The target was 5-hydroxyisourate hydrolase, an enzyme of uric acid breakdown. Its binding site consisted of strands and adjoining loops, offering hydrophobic side chains, exposed backbone and several charged groups.

Target sequence: MTQVVTISTHVLNTATGKPQKGVPVKLEVLTGNGSTWDQVSAESIETNSDGRIDSPFKHTLAVNENTATFRLRFETKDASVFYPYVEIVFVVQRTTGEDKQHLHIPLLLSPYAYSTYRGS

Starting minibinder, 65 residues: HMSLREARRFARELYRESVGRMKKPEDKELGPFVLAVLLNLYAPKGDAEKLKEVARRLMEVLLSN

Predicted structure:
């Protein structure tokens, strides 16, 4: 039984109190013996006026895959001098008995700090 | 000037006012996290007006869809 993993994000600026529009975001998945990152989507998706992506990223866990390691990459150079990009690496484990799973991985961006967590 | 206790009360009350109007489950979870981050950024500096301004703006972002 395969499982579709969807991943959404939200880029918020904690200094201005505004969403961060126009941030290119891509999702990559770790393949091979943990040495190669493959893009999950053909191209980066820019955050919209709400600081969100219009459609979540999708990746399918094969029947014999219990985990996948992902990397979200945010190109933050136009929003931040100190952080030209931010990469968040995380592991997703298959949820038992489900054909789909969703994670929300936001980026809260400040001049000299950023924060994220795993939501749903 | 706002004490840390007052800042936490402000954040709790703002979330309580906002959560019922949030449409997406992810925003209901994100709200308290955003407020916790803002408390850490602004409460030690004693910047009450900045904390209130940014917190209100970001809660409104989570209300918009």
């Amino acid at each position: 039984m395969t499982q579709v993993v969807t991943i959404s994000t939200h880029v918020l600026n904690t200094a201005t109190g505004k969403p961060q529009k126009g941030v290119p975001v891509k999702l990559e998945v770790l393949t091979g013996n943990g040495s190669t990152w493959d893009q999950v989507s053909a191209e980066s998706i820019e955050t919209n006026s709400d600081g969100r992506i219009d459609s979540p990223f999708k990746h399918t866990l094969a029947v014999n895959e219990n985990t996948a390691t992902f990397r979200l990459r945010f190109e933050t150079k136009d929003a931040s001098v100190f952080y030209p990009y931010v990469e968040i690496v995380f592991v997703v484990q298959r949820t038992t008995g489900e054909d789909k799973q969703h994670l929300h991985i936001p980026l809260l961006l400040s001049p000299y700090a950023y924060s994220t967590y795993r939501g749903s | 000037h706002m004490s840390l206790r007052e800042a936490r009360r402000f954040a709790r009350e703002l979330y309580r006012e906002s959560v019922g109007r949030m449409k997406k489950p992810e925003d209901k979870e994100l709200g308290p996290f955003v407020l916790a981050v803002l408390l850490n950024l602004y409460a030690p500096k004693g910047d009450a007006e900045k904390l209130k301004e940014v917190a209100r703006r970001l809660m409104e972002v989570l209300l918009s869809n």

All structures were computed, and each statement about binding is a prediction drawn from a modeled interface, not a measurement.

In the starting design, the binder's second helix laid Phe33, Val34 and Val37 against target Leu108, while its Glu26 and Asp27 formed salt bridges with target Arg52. The third helix covered the target stretch from Leu12 to Pro19. Each variant was made from the best design so far, the incumbent, and compared with it.

The first variant carried V34Y and V37Y and was predicted to bind far less strongly than the incumbent. Both valines had rested on target Leu108, and with tyrosines the binder could not be placed reliably. Two large rings probably crowded a space suited to compact side chains, although neither replacement was tested alone.

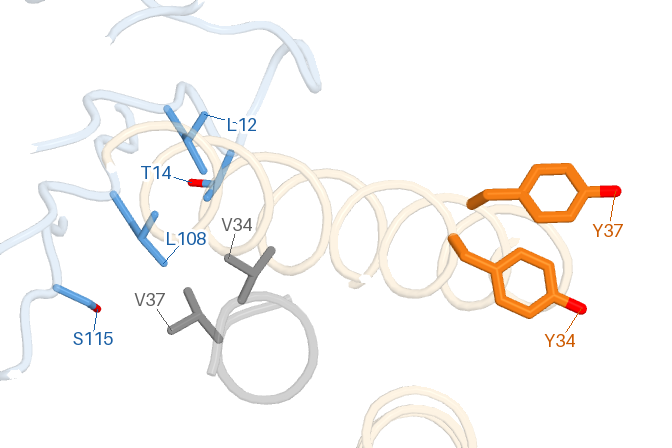
V34Y and V37Y are overlaid on the incumbent's pose, with old side chains gray, new ones orange, and target Leu12, Thr14, Leu108 and Ser115 blue. Dashes in these pictures mark polar contacts in a single prediction; the text counts only contacts that most of the models share.

K24D with V61S was a large loss for predicted binding. Binder Lys24 had sat in a loop near the like charge of target Arg52, and Val61 in the third helix had touched target Pro19. No dependable pose emerged. Aspartate might have been expected to suit the arginine, but it could also have repelled the binder's own Glu26 and Asp27, while serine offered the proline little nonpolar surface.

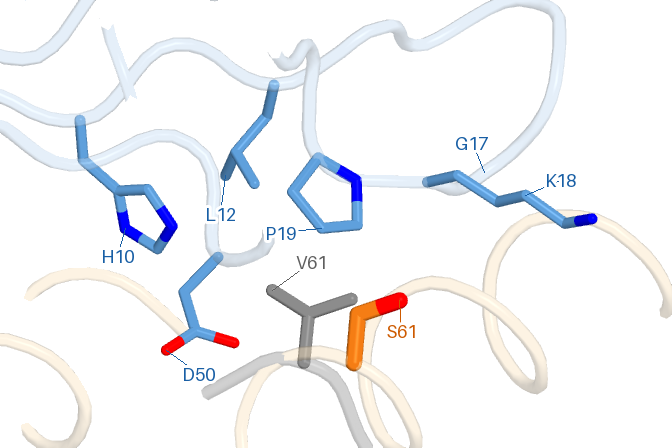
V61S is shown with target Leu12, Lys18, Pro19 and nearby residues.

The computed verdict on L41E with L58G was greatly reduced binding. Binder Leu41 had only grazed the target, whereas Leu58 had nestled against target Leu12, Thr14, Gly17 and Lys18. The variant's placement was uncertain. Glycine removed that side chain and may have loosened the third helix, and glutamate may have been costly in a partly buried spot.

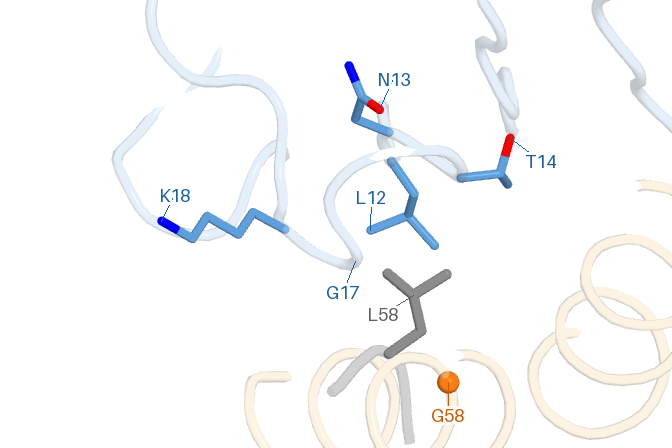
L58G is overlaid on the incumbent's pose beside target Leu12, Thr14, Gly17 and Lys18.

With K24R and L51F, affinity was expected to increase. Binder Arg24 kept the like charge near target Arg52 but now packed against it, as the flat ends of arginines can, although the salt bridge from binder Glu26 was lost. Position 51 in the third helix made no lasting target contact with either side chain, so any contribution there was presumably indirect. The credit could not be divided, and both replacements were carried forward.

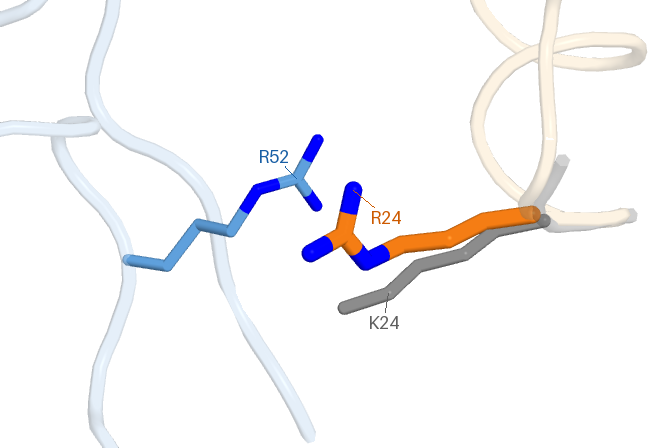
K24R is shown next to target Arg52.

Against the new incumbent, the L63A variant roughly tied on predicted affinity. Neither side chain at this third-helix position engaged the target. Elsewhere, binder Glu29 and Leu30 lost contacts with target Tyr117, apparently at little cost. The incumbent kept Leu63.

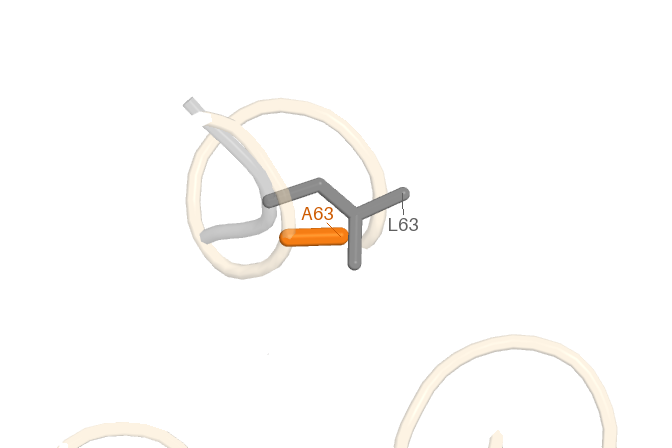
L63A is shown with no target residue close enough to draw.

The variant combining R24D and K50W was modeled as binding far less strongly than the incumbent. Binder Arg24 had leaned on target Arg52, and Lys50 in the third helix had hydrogen-bonded to the backbone of target Ala15. The new complex was too uncertain to inspect. Bulky tryptophan may have been a poor substitute for a flexible donor, and aspartate again added charge to an already acidic stretch of the binder.

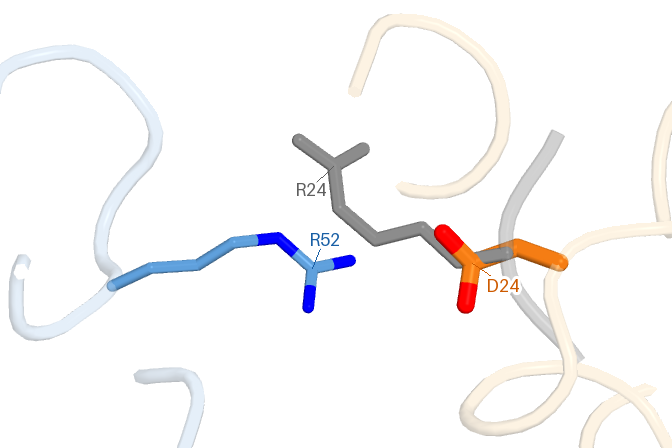
R24D is shown next to target Arg52.

P44A was a large loss for computed binding. Binder Pro44, at the end of the second helix, had no steady contact with the target, yet the alanine variant found no convincing pose. Contacts did not explain this. The proline may have shaped the turn that positions the third helix.

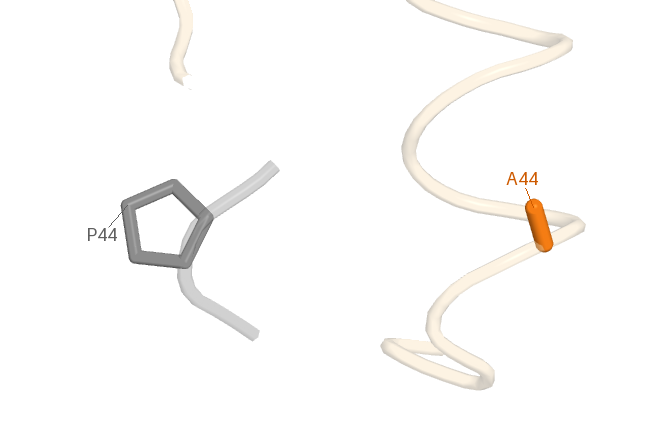
P44A is overlaid on the incumbent's pose, with no target residue in range.

For P44Q with S64K, the predicted verdict was sharply reduced binding. Binder Ser64, in the terminal loop, had only brushed target Asp50, and no trustworthy pose showed whether lysine could pair with that acid. Since replacing Pro44 alone had already been damaging, its loss was a plausible cause here too.

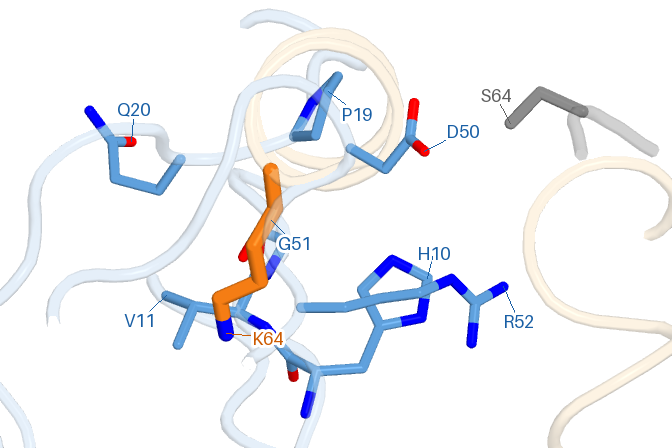
S64K is overlaid on the incumbent's pose near target Pro19, Asp50, Arg52 and their neighbors.

Given L41Y and K50M, affinity was expected to fall steeply. Binder Tyr41 reached from the second helix to target Ala15, Ser110 and Pro111, making more contact than leucine had. Met50, however, could not make lysine's hydrogen bond to the backbone of target Ala15. Binder Tyr42 gained a bond to that backbone and Val54 met target Thr16, while binder Glu29 and Leu30 lost hydrogen bonds. The added contacts evidently did not make up for what the pair disturbed.

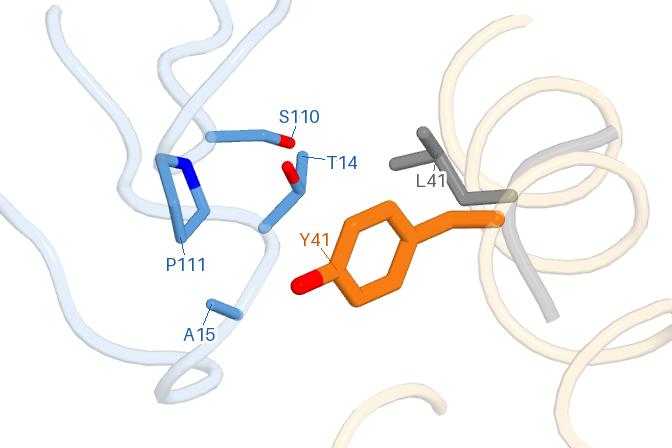
L41Y is shown with target Thr14, Ala15, Ser110 and Pro111.

The A43I variant beat the incumbent on modeled affinity. Neither alanine nor isoleucine at this second-helix position held any contact with the target, so the interface offered no explanation. The larger hydrophobic side chain may have steadied the binder's own fold. A43I was carried forward.

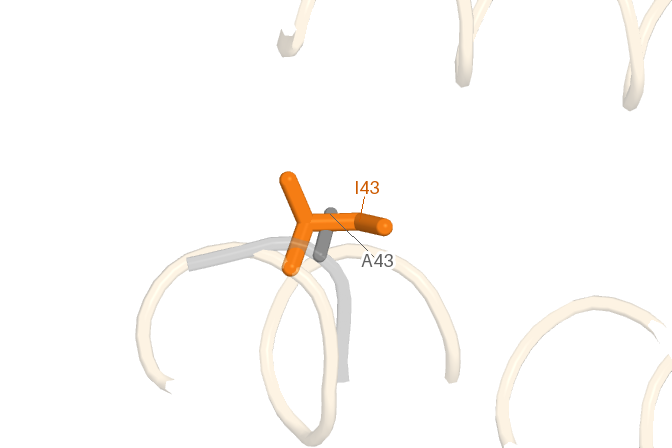
A43I is shown with no target residue near enough to draw.

The variant bearing L30E and N65D was predicted to bind more strongly than the incumbent. In the second helix, Leu30 had lain against target Pro106 and Tyr117. Glu30 gave up the proline contact, kept the packing and backbone hydrogen bond with Tyr117, and added hydrogen bonds to target His10 and His104. A carboxylate is a good acceptor for histidine donors, which made this the likelier source of the gain, though it was not isolated. At the binder's terminus, Asp65 lost the hydrogen bond that Asn65 had made to target Asp50. Both replacements entered the incumbent.

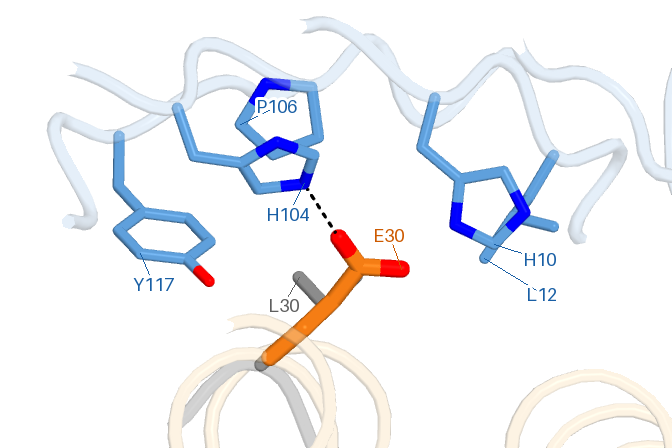
L30E is shown with target His10, His104, Pro106 and Tyr117.

V34I was about neutral for predicted binding. Isoleucine preserved valine's contact with target Leu108 and also reached target Leu12. The site seemed to have room for one more carbon without rewarding it, and Val34 stayed.

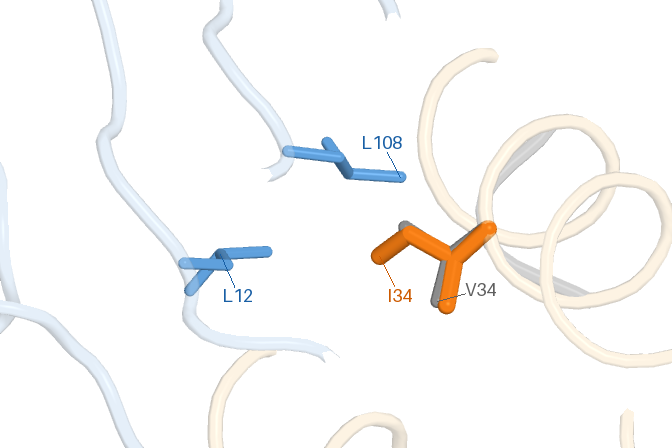
V34I is shown with target Leu12 and Leu108.

The modeled verdict on L38H with V54L was much weaker binding. Binder Leu38 and Val54 had met target Thr14 from the second and third helices, with Val54 also touching target Gly17. The variant could not be positioned with confidence. A polar ring, a longer aliphatic side chain, or both may have spoiled the fit around this target loop.

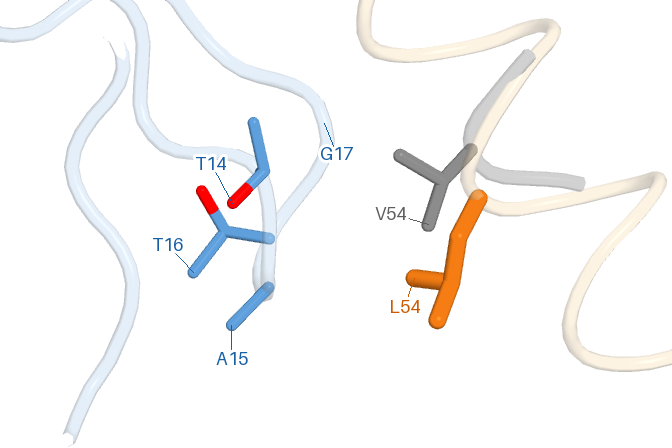
V54L is overlaid on the incumbent's pose beside target Thr14, Ala15, Thr16 and Gly17.

With V34F and L38A, affinity was expected to drop substantially. Binder Phe34 kept the contact with target Leu108 and extended to Thr14, but binder Ala38 no longer reached that threonine. Binder Glu29 also gained contacts around target Tyr117 to Ser120. The ring apparently did not compensate for the missing leucine, and its bulk may have carried a cost of its own.

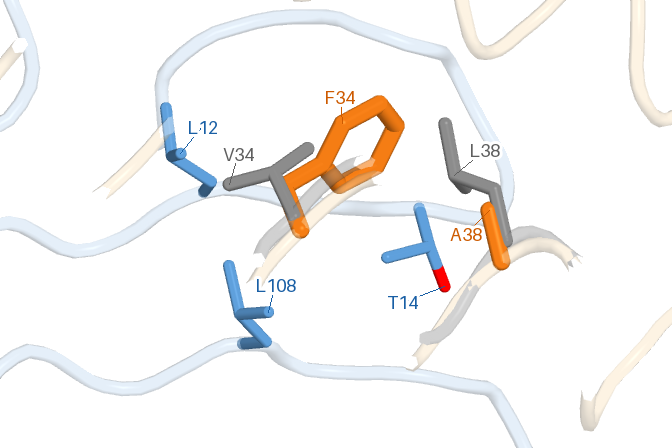
V34F and L38A are shown with target Leu12, Thr14 and Leu108.

Against the incumbent, the variant with E29L and L58I lost heavily on computed affinity. Binder Leu29 touched target Gly119 but could not make glutamate's hydrogen bond to the backbone of target Ser120. Binder Ile58 retained only target Gly17 from leucine's broad footprint, suggesting that the branch point of the side chain mattered. Binder Phe33 and Val54 also lost touch with target Thr116 and Thr14, respectively.

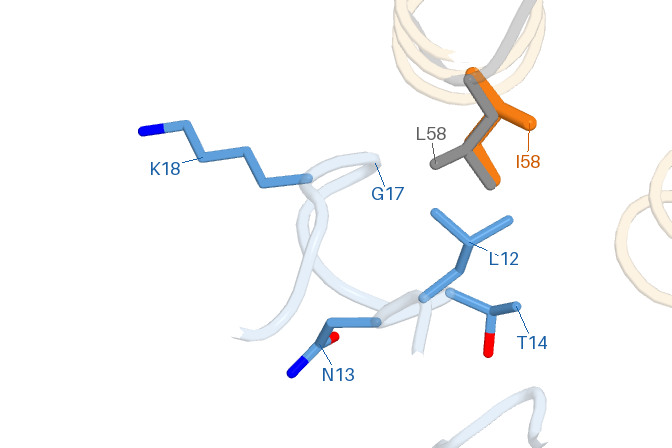
L58I is shown with target Leu12, Thr14, Gly17 and Lys18.

The variant pairing E29W with L58W was predicted to bind far less strongly than the incumbent. Binder Trp29 likewise traded the bond to target Ser120 for contact with Gly119. Binder Trp58 spread over target Leu12, Gly17, Lys18 and Pro19 but missed Thr14, and binder Phe33 and Val54 lost the same contacts as in the preceding variant. Both pairs may have shifted the seating of the helices, though the effects of positions 29 and 58 could not be separated.

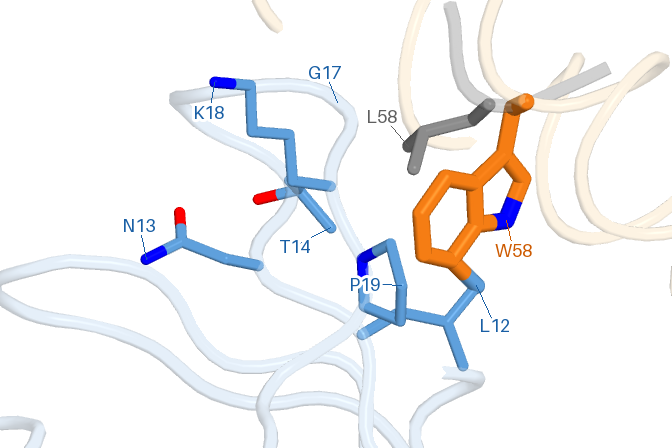
L58W is shown with target Leu12, Thr14, Gly17, Lys18 and Pro19.

The best design overall carried K24R, L30E, A43I, L51F and N65D. It ranked far above the start in predicted binding, and its confidently modeled interface included the salt bridges from both binder Glu26 and Asp27 to target Arg52.

Final sequence: HMSLREARRFARELYRESVGRMKRPEDKEEGPFVLAVLLNLYIPKGDAEKFKEVARRLMEVLLSD

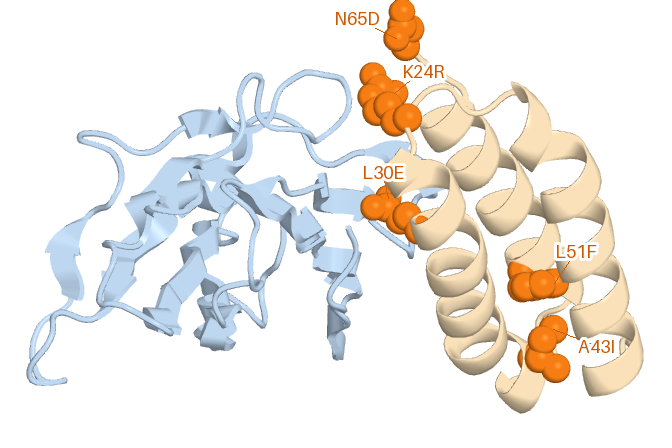
The whole final complex is shown with the target pale blue, the binder pale orange, and side chains that differ from the start as orange spheres.

For this target, the predictions favored a closely fitted hydrophobic center: binder Phe33 with compact side chains at 34 and 37 over target Leu108, and binder Leu38, Val54, Leu58 and Val61 along target Leu12 to Pro19. Around it they favored polar partners, with binder Glu30 facing target His10 and His104, binder Glu26, Asp27 and Arg24 at target Arg52, and binder Glu29, Tyr42, Lys50 and Arg57 bonding to exposed target backbone. Away from the interface, they preferred Ile43 and Pro44 in the binder. They disfavored losing that proline and, on the evidence of paired replacements only, aromatic rings at binder positions 34 and 37, aspartate at 24, hydrophobic residues at 29 or 50, and changes of size or shape at 38, 41, 54, 58 and 61.